# Changing a minibinder against Brugia importin subunit alpha-7

The target is importin subunit alpha-7 from Brugia, possibly a single domain of it. Its site is a largely helical patch of leucines and isoleucines bordered by polar and charged residues.

Target sequence: MELFGPMMPINQKREIMWILSNIAAGSQRQIDLLFETNDIVEILTDTFFYDDYRIRKEIGWTVINALTGASGNRSRWLCASNVLSIVPHVLNMYAEHDLIERTLDACELLIEKQFNYFFILENYQIMEALRQIAQNQNNCYDIHVKVGYIGYH

Starting binder, 71 residues: SNSLLVLVAVFQLAAKRDDIPDAGSFEVLEIEPIPGTDDEYRVTIELADGSEVTLTARVEDGVVTILEVTN

Computed backbone of the complex, before any changes:
């Protein structure tokens, strides 16, 4: 896939990734259409781990918007996919308070909606990232409250 | 993936045209390859009023062109 390859200008990549985040913020049908696109998970994860911070931030929003708004079937599909491997890294974007807060909200939804939430949080090392937030970042009490809720249930 | 390019192009078009609703006022329902072509796709869009619009999109060398719009 060359759409997001190293030859694409950074401003063009940012615009396209911003568009993907808006699609992911749409209806369940829009989220389904996006993730029915061939190789979208591979595109998002590869780009996230190898591209510029601004691109990685937009990918974080895309994944979190999708996880938050998806149907039950799509949410289970996303949880089984490798795209959740970015979540602990999104939680480590310490300056992105809004994105971190929305990521915590998405984790809370998993607890409320998914019987196997513990497996999901451990399998993708999300629990470890949450423990690190609880230990090393006392910047915002709202984040600590959410991490405490996720960590205890 | 030509389907992803087409999807992105439709949203880009909507953002730039005054006579097409903002992204929140339409929904892409389906993107299907047109049989007999290697590079053309039929896009079905639902507008805010529930009506459907069909677009034909062509992808050449990563560039998407909207060829026609039907109601």
């Amino acid at each position: 896939m060359e759409l997001f390859g190293p030859m694409m200008p950074i401003n063009q990549k940012r615009e396209i990734m911003w568009i993907l985040s808006n699609i992911a913020a749409g209806s369940q049908r829009q989220i389904d259409l996006l993730f029915e696109t061939n190789d979208i998970v591979e595109i998002l994860t590869d780009t996230f781990f190898y591209d510029d911070y601004r691109i990685r931030k937009e990918i974080g929003w895309t994944v979190i918007n999708a996880l938050t708004g998806a149907s039950g079937n799509r949410s289970r599909w996303l949880c089984a996919s490798n795209v959740l491997s970015i979540v602990p890294h999104v939680l480590n974007m310490y300056a992105e308070h809004d994105l971190i807060e929305r990521t915590l909200d998405a984790c809370e939804l998993l607890i409320e909606k998914q019987f196997n939430y513990f497996f999901i949080l451990e399998n993708y090392q999300i629990m470890e990232a949450l423990r690190q937030i609880a230990q090393n970042q006392n910047n915002c009490y709202d984040i600590h409250v959410k991490v405490g809720y996720i960590g205890y249930h | 993936s030509n389907s992803l390019l087409v999807l992105v192009a439709v949203f880009q078009l909507a953002a730039k045209r005054d006579d097409i609703p903002d992204a929140g006022s339409f929904e892409v329902l389906e993107i299907e390859p047109i049989p007999g072509t290697d590079d053309e796709y039929r896009v079905t869009i639902e507008l805010a009023d529930g009506s459907e619009v069909t677009l034909t999109a062509r992808v050449e060398d990563g560039v998407v062109t909207i060829l026609e719009v039907t109601n």

All structures and binding effects here come from computation, not experiment.

Target residues are always marked as such; the rest belong to the binder. Initially, helix 1 lays Leu4, Leu5, Leu7, Val8, Phe11 and Gln12 against the hydrophobic patch, while strand 1 hydrogen-bonds to target Ser27, Arg29 and Gln30. Each mutant is made from, and compared with, the working design, meaning the best so far.

## Mutant 1

What do S1E, L5V and Q12D do together?

Prediction: Binding is essentially unchanged in the model, so the working design stays. Glu1, like serine, only grazes the target. On helix 1, Val5 still meets target Leu3, and Asp12 still meets target Ile19, although it puts a like charge near target Glu15. This combination appears tolerated.

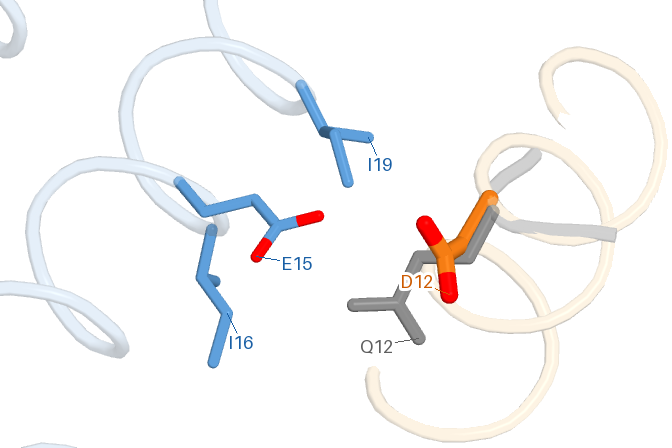
Q12D beside target Glu15, Ile16 and Ile19, with the old side chain gray, the new one orange and target residues blue. Here and below, any dashes link polar atoms that lie close in one sampled model; a bond that most other predictions lack is treated as absent in the text.

## Mutant 2

How does the binder fare with L4R, V8M and L29K?

Prediction: It ranks far worse, with no reliable placement. Leu4 had rested against target Leu3, Thr37 and Ile40, and Val8 against target Ile16 and Ile19. Charge or extra length may suit this greasy surface poorly, though the strand change could also contribute.

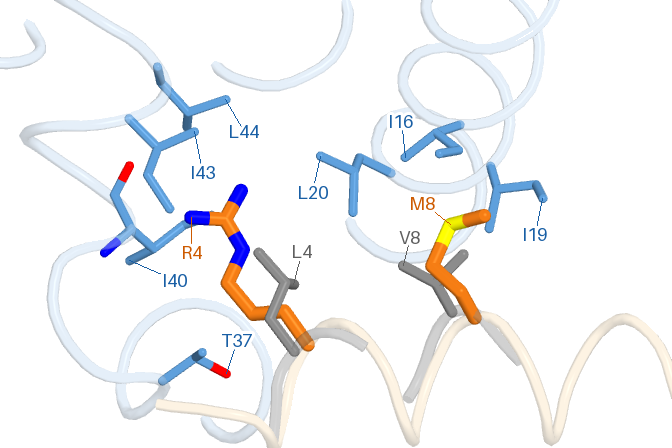
L4R and V8M, overlaid on the earlier pose, near target Ile16, Ile19, Thr37 and Ile40.

## Mutant 3

Does E30D, which shortens an acid on strand 1, matter?

Prediction: Predicted binding is improved, and E30D is carried forward. Glu30 only brushed target Arg29, whereas Asp30 forms a salt bridge with it, probably because the shorter side chain positions the charge better. Leu7 also gains target Leu33 and Phe11 gains target Gln30, while Glu27 loses its packing.

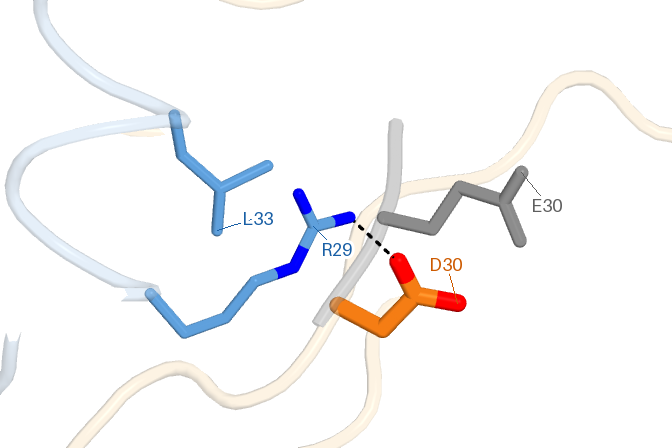
E30D with target Arg29 and Leu33.

## Mutant 4

What follows from S1Q, L5M and D30N?

Prediction: The mutant ranks worse and is dropped. Gln1 remains peripheral, and Met5 keeps the contact with target Leu3. Asn30 resembles aspartate in size but is neutral, so the salt bridge to target Arg29 disappears. That is the likeliest cause, though it is not isolated here.

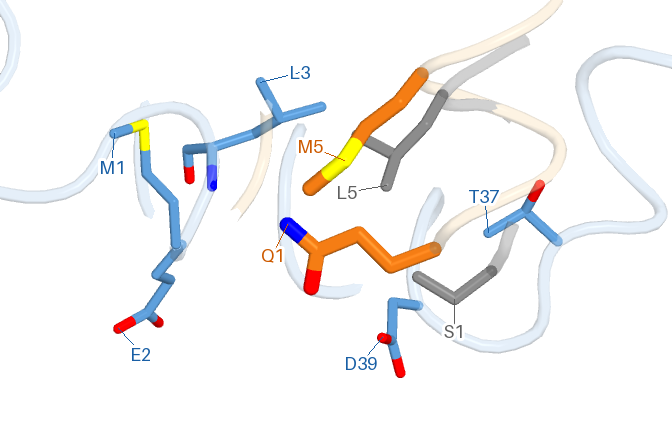
S1Q and L5M near target Glu2, Leu3, Thr37 and Asp39.

## Mutant 5

Where do L4Y, L29H and I31Y leave the design?

Prediction: It comes out behind in the prediction. Tyr4 trades target Leu3 for target Ile43 while keeping target Ile40. On strand 1, His29 retains the backbone hydrogen bond to target Arg29, and Tyr31 settles against target Leu33, which Ile31 only skimmed. These contacts do not explain the loss.

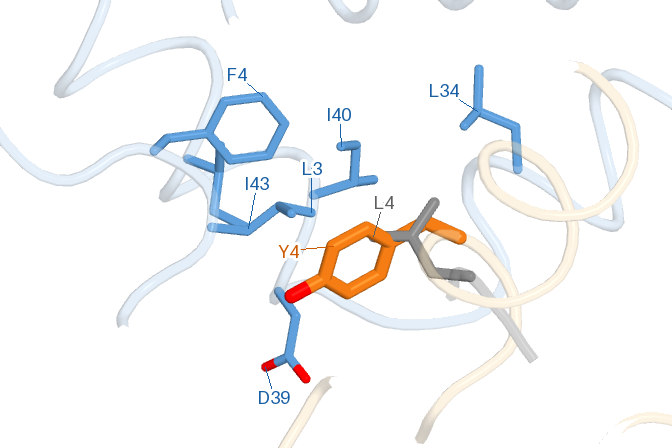
L4Y among target Leu3, Leu34, Ile40 and Ile43.

## Mutant 6

How does helix 1 take L7W, F11Y and Q12Y?

Prediction: The predicted loss is large, and no convincing complex forms. Leu7 had nestled among target Ile23, Leu33 and Leu34, with Phe11 against target Ile19, Ile23 and Gln30, and Gln12 against target Ile19. Larger rings or an added hydroxyl may not fit there.

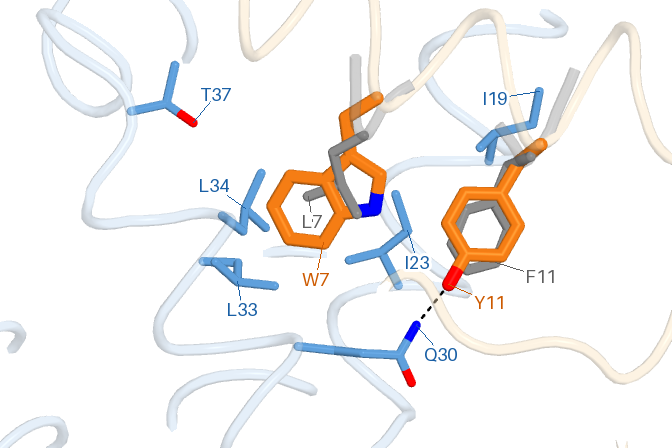
L7W and F11Y with target Ile19, Ile23, Gln30, Leu33 and Leu34.

## Mutant 7

What is the effect of L7M, L29V and I31L?

Prediction: The mutant ranks about the same and is not adopted. Flexible, hydrophobic Met7 reaches the same target residues as leucine. Val29 keeps the hydrogen bond to target Arg29, as suits a backbone interaction, and Leu31 remains in only faint contact with target Leu33.

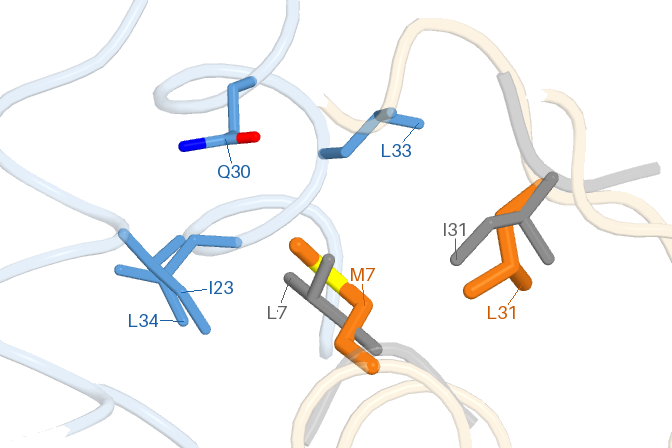
L7M and I31L beside target Ile23, Gln30, Leu33 and Leu34.

## Mutant 8

What happens with L5K, Q12M and V28R?

Prediction: Predicted binding is sharply reduced, leaving the pose uncertain. Leu5 had touched target Leu3, Gln12 had touched target Ile19, and Val28 had made a backbone hydrogen bond to target Gln30. Long, charged side chains might disturb the helix or strand contacts, but no single change can be blamed.

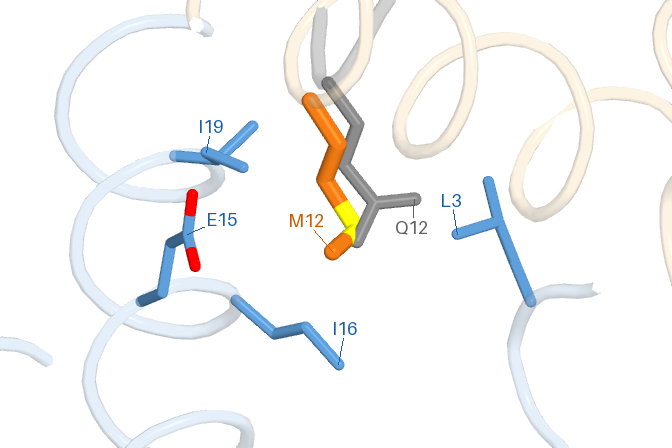
Q12M near target Leu3, Glu15, Ile16 and Ile19.

## Mutant 9

How does K16N, on helix 1, compare?

Prediction: It is predicted to bind worse. Lys16 lay just within reach of target Glu15, while Asn16 has no lasting target contact. Losing a loose electrostatic attraction may outweigh the new packing of Leu4 on target Thr37 and Val8 on target Ile19.

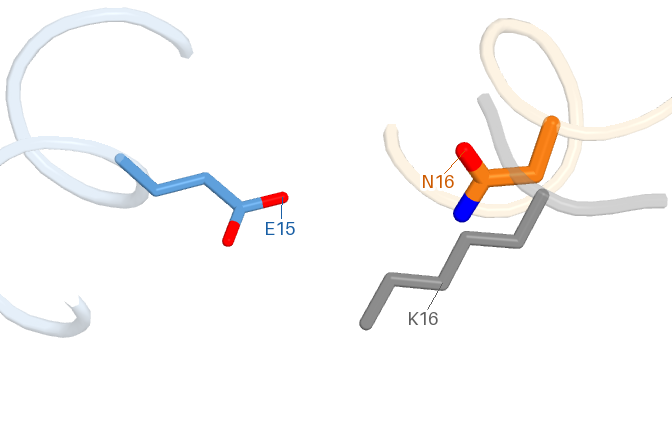
K16N with target Glu15.

## Mutant 10

What comes of A15P, G24D and L29E?

Prediction: The mutant ranks better and becomes the working design. Helix position 15 and loop position 24 make no stable target contact before or after, and Glu29 keeps leucine's backbone hydrogen bond to target Arg29. Added negative charge might attract that arginine, but the contacts leave the gain unexplained.

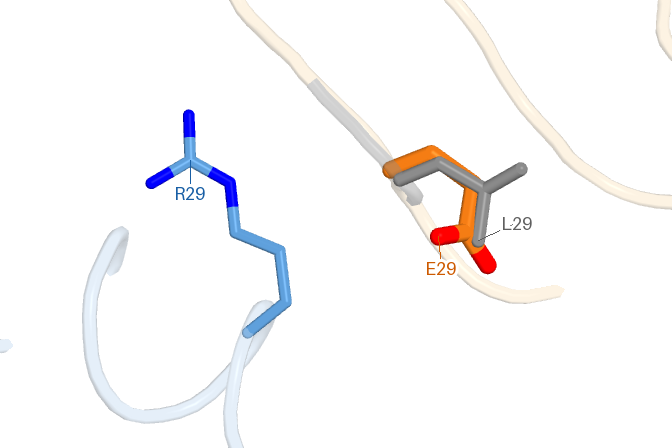
L29E beside target Arg29.

## Mutant 11

What does D30E, restoring the original glutamate, do in this setting?

Prediction: Predicted binding is reduced, so Asp30 stays. The salt bridge to target Arg29 vanishes, as do the contacts of Leu7 with target Leu33 and Phe11 with target Gln30. This mirrors mutant 3 and suggests that the acid's length matters even when its charge is the same.

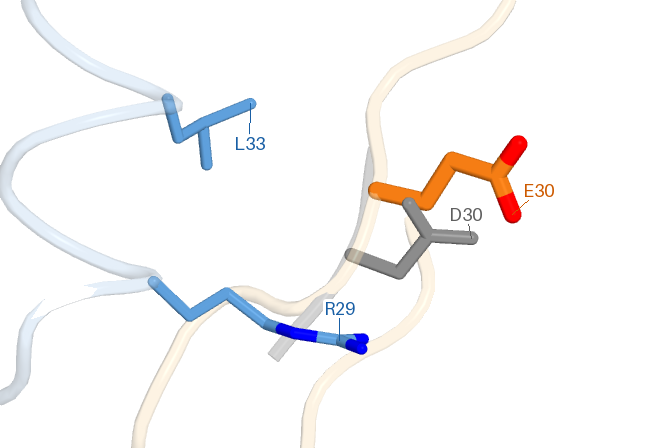
D30E with target Arg29 and Leu33.

## Mutant 12

How do S3N, L4H and Q12R on helix 1 affect the ranking?

Prediction: They bring a predicted gain, and all are kept. Ser3 hardly reached target Glu36; Asn3 hydrogen-bonds to it and to the backbone of target Leu33, also packing against that leucine. His4 exchanges target Leu3 for target Ile43, keeping target Ile40, and Arg12 stays on target Ile19. Val8 adds target Ile19 and Leu20, and Ser1 adds target Thr37.

The asparagine's amide plausibly helps at this polar rim, but the credit cannot be divided. Tyr4 made the same exchange as His4 in a mutant that ranked worse.

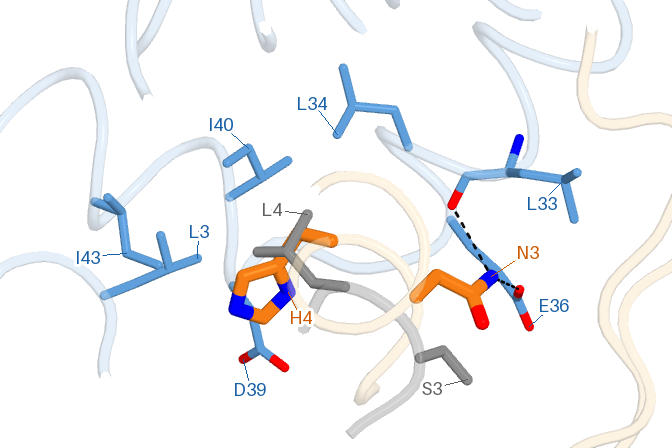
L4H and S3N among target Leu33, Glu36, Ile40 and Ile43.

## Mutant 13

What results from L7I, F11M and D30N?

Prediction: The design ranks far worse and cannot be placed with confidence. Isoleucine branches nearer the backbone than leucine, and methionine lacks phenylalanine's ring, so packing around target Ile23 may suffer. Asn30 also removes the charge that paired with target Arg29.

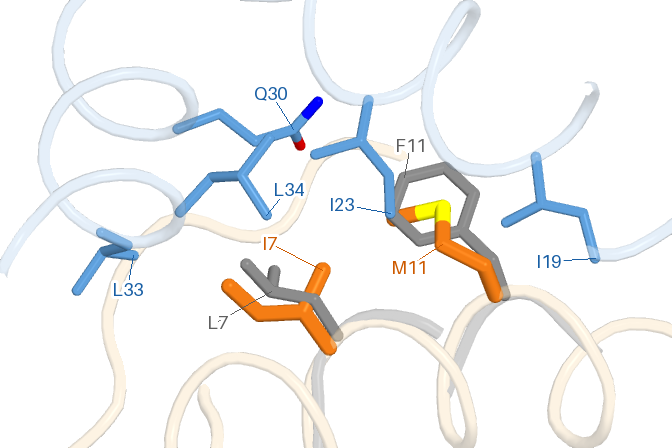
L7I and F11M, superimposed on the earlier pose, with target Ile19, Ile23, Leu33 and Leu34.

## Mutant 14

How does the combination L7W, R12F and I31L perform?

Prediction: It falls far behind in the prediction, without a dependable pose. Arg12 had leaned on target Ile19 and Ile31 on target Leu33. Since I31L was tolerated in mutant 7 and L7W also appeared in mutant 6, suspicion falls on the tryptophan.

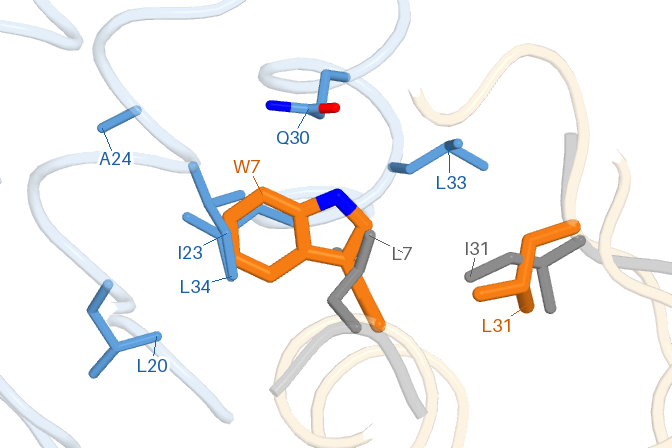
L7W and I31L, laid onto the earlier pose, near target Ile23, Leu33 and Leu34.

## Mutant 15

What does L7W do alone?

Prediction: The mutant is predicted to bind far worse, again with no trustworthy placement. Tryptophan is probably too bulky for the space among target Ile23, Leu33 and Leu34 that accepts leucine or methionine. This could account for mutants 6 and 14, without showing that their other changes are harmless.

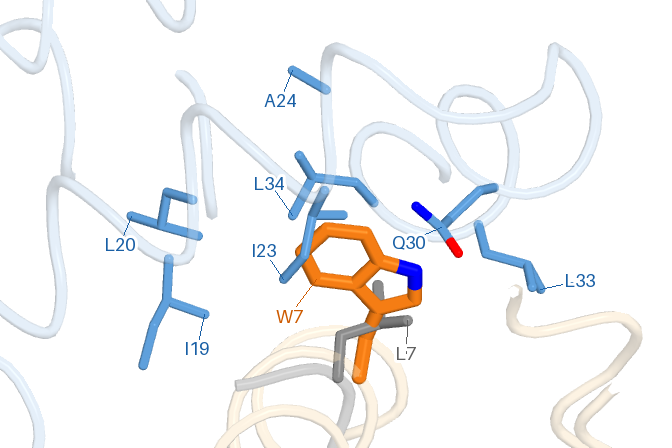
L7W, overlaid on the earlier pose, among target Leu20, Ile23, Leu33 and Leu34.

## Mutant 16

Where does a mutant with H4L, V28R and E40R rank?

Prediction: It ranks far worse, with no well-defined complex, and is set aside. His4 had packed against target Ile40 and Ile43, but leucine served there earlier, and Glu40 on strand 2 had no persistent target contact. V28R, shared with mutant 8, is the leading suspect: arginine may displace the strand from target Gln30. It is never tested alone.

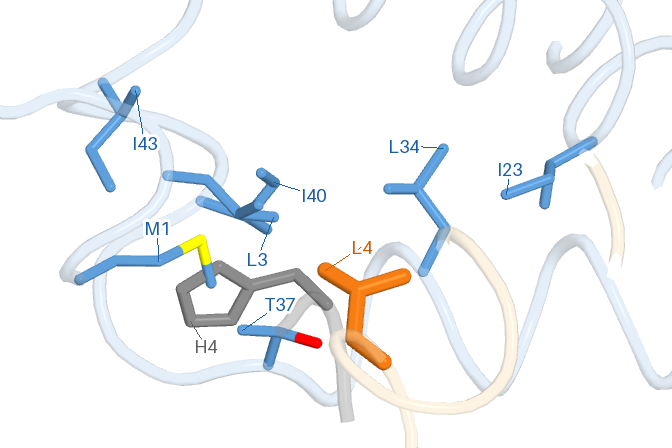
H4L near target Leu3, Thr37, Ile40 and Ile43.

## The resulting design

The best design is mutant 12, carrying S3N, L4H, Q12R, A15P, G24D, L29E and E30D. It ranks far better than the start, and its interface is predicted with confidence.

Final sequence: SNNHLVLVAVFRLAPKRDDIPDADSFEVEDIEPIPGTDDEYRVTIELADGSEVTLTARVEDGVVTILEVTN

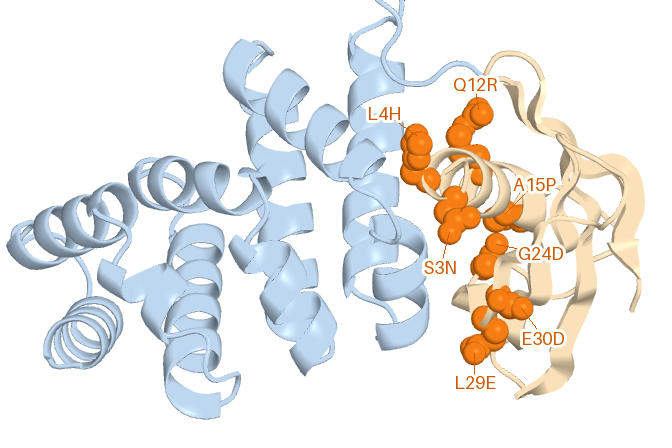
The final complex, with the target pale blue, the binder pale orange and side chains that differ from the start as orange spheres.

## What this target wants

The predictions favor a hydrophobic helix face: leucine, or perhaps methionine, at position 7 against target Ile23, Leu33 and Leu34, with Val8 and Phe11 covering the surface around target Ile19. At the rim, they favor hydrogen-bonding Asn3 in combination with His4 and Arg12, and lysine over asparagine at position 16.

On strand 1, they favor aspartate at position 30 to pair with target Arg29. Positions 28 and 29 supply backbone hydrogen bonds, and position 29 keeps its bond with varied side chains.

The predictions argue most clearly against tryptophan at position 7, glutamate at 30 and asparagine at 16. Arginine at 4 or 28, asparagine at 30 and replacements for Val8 or Phe11 also look unfavorable, though that evidence comes only from combined changes.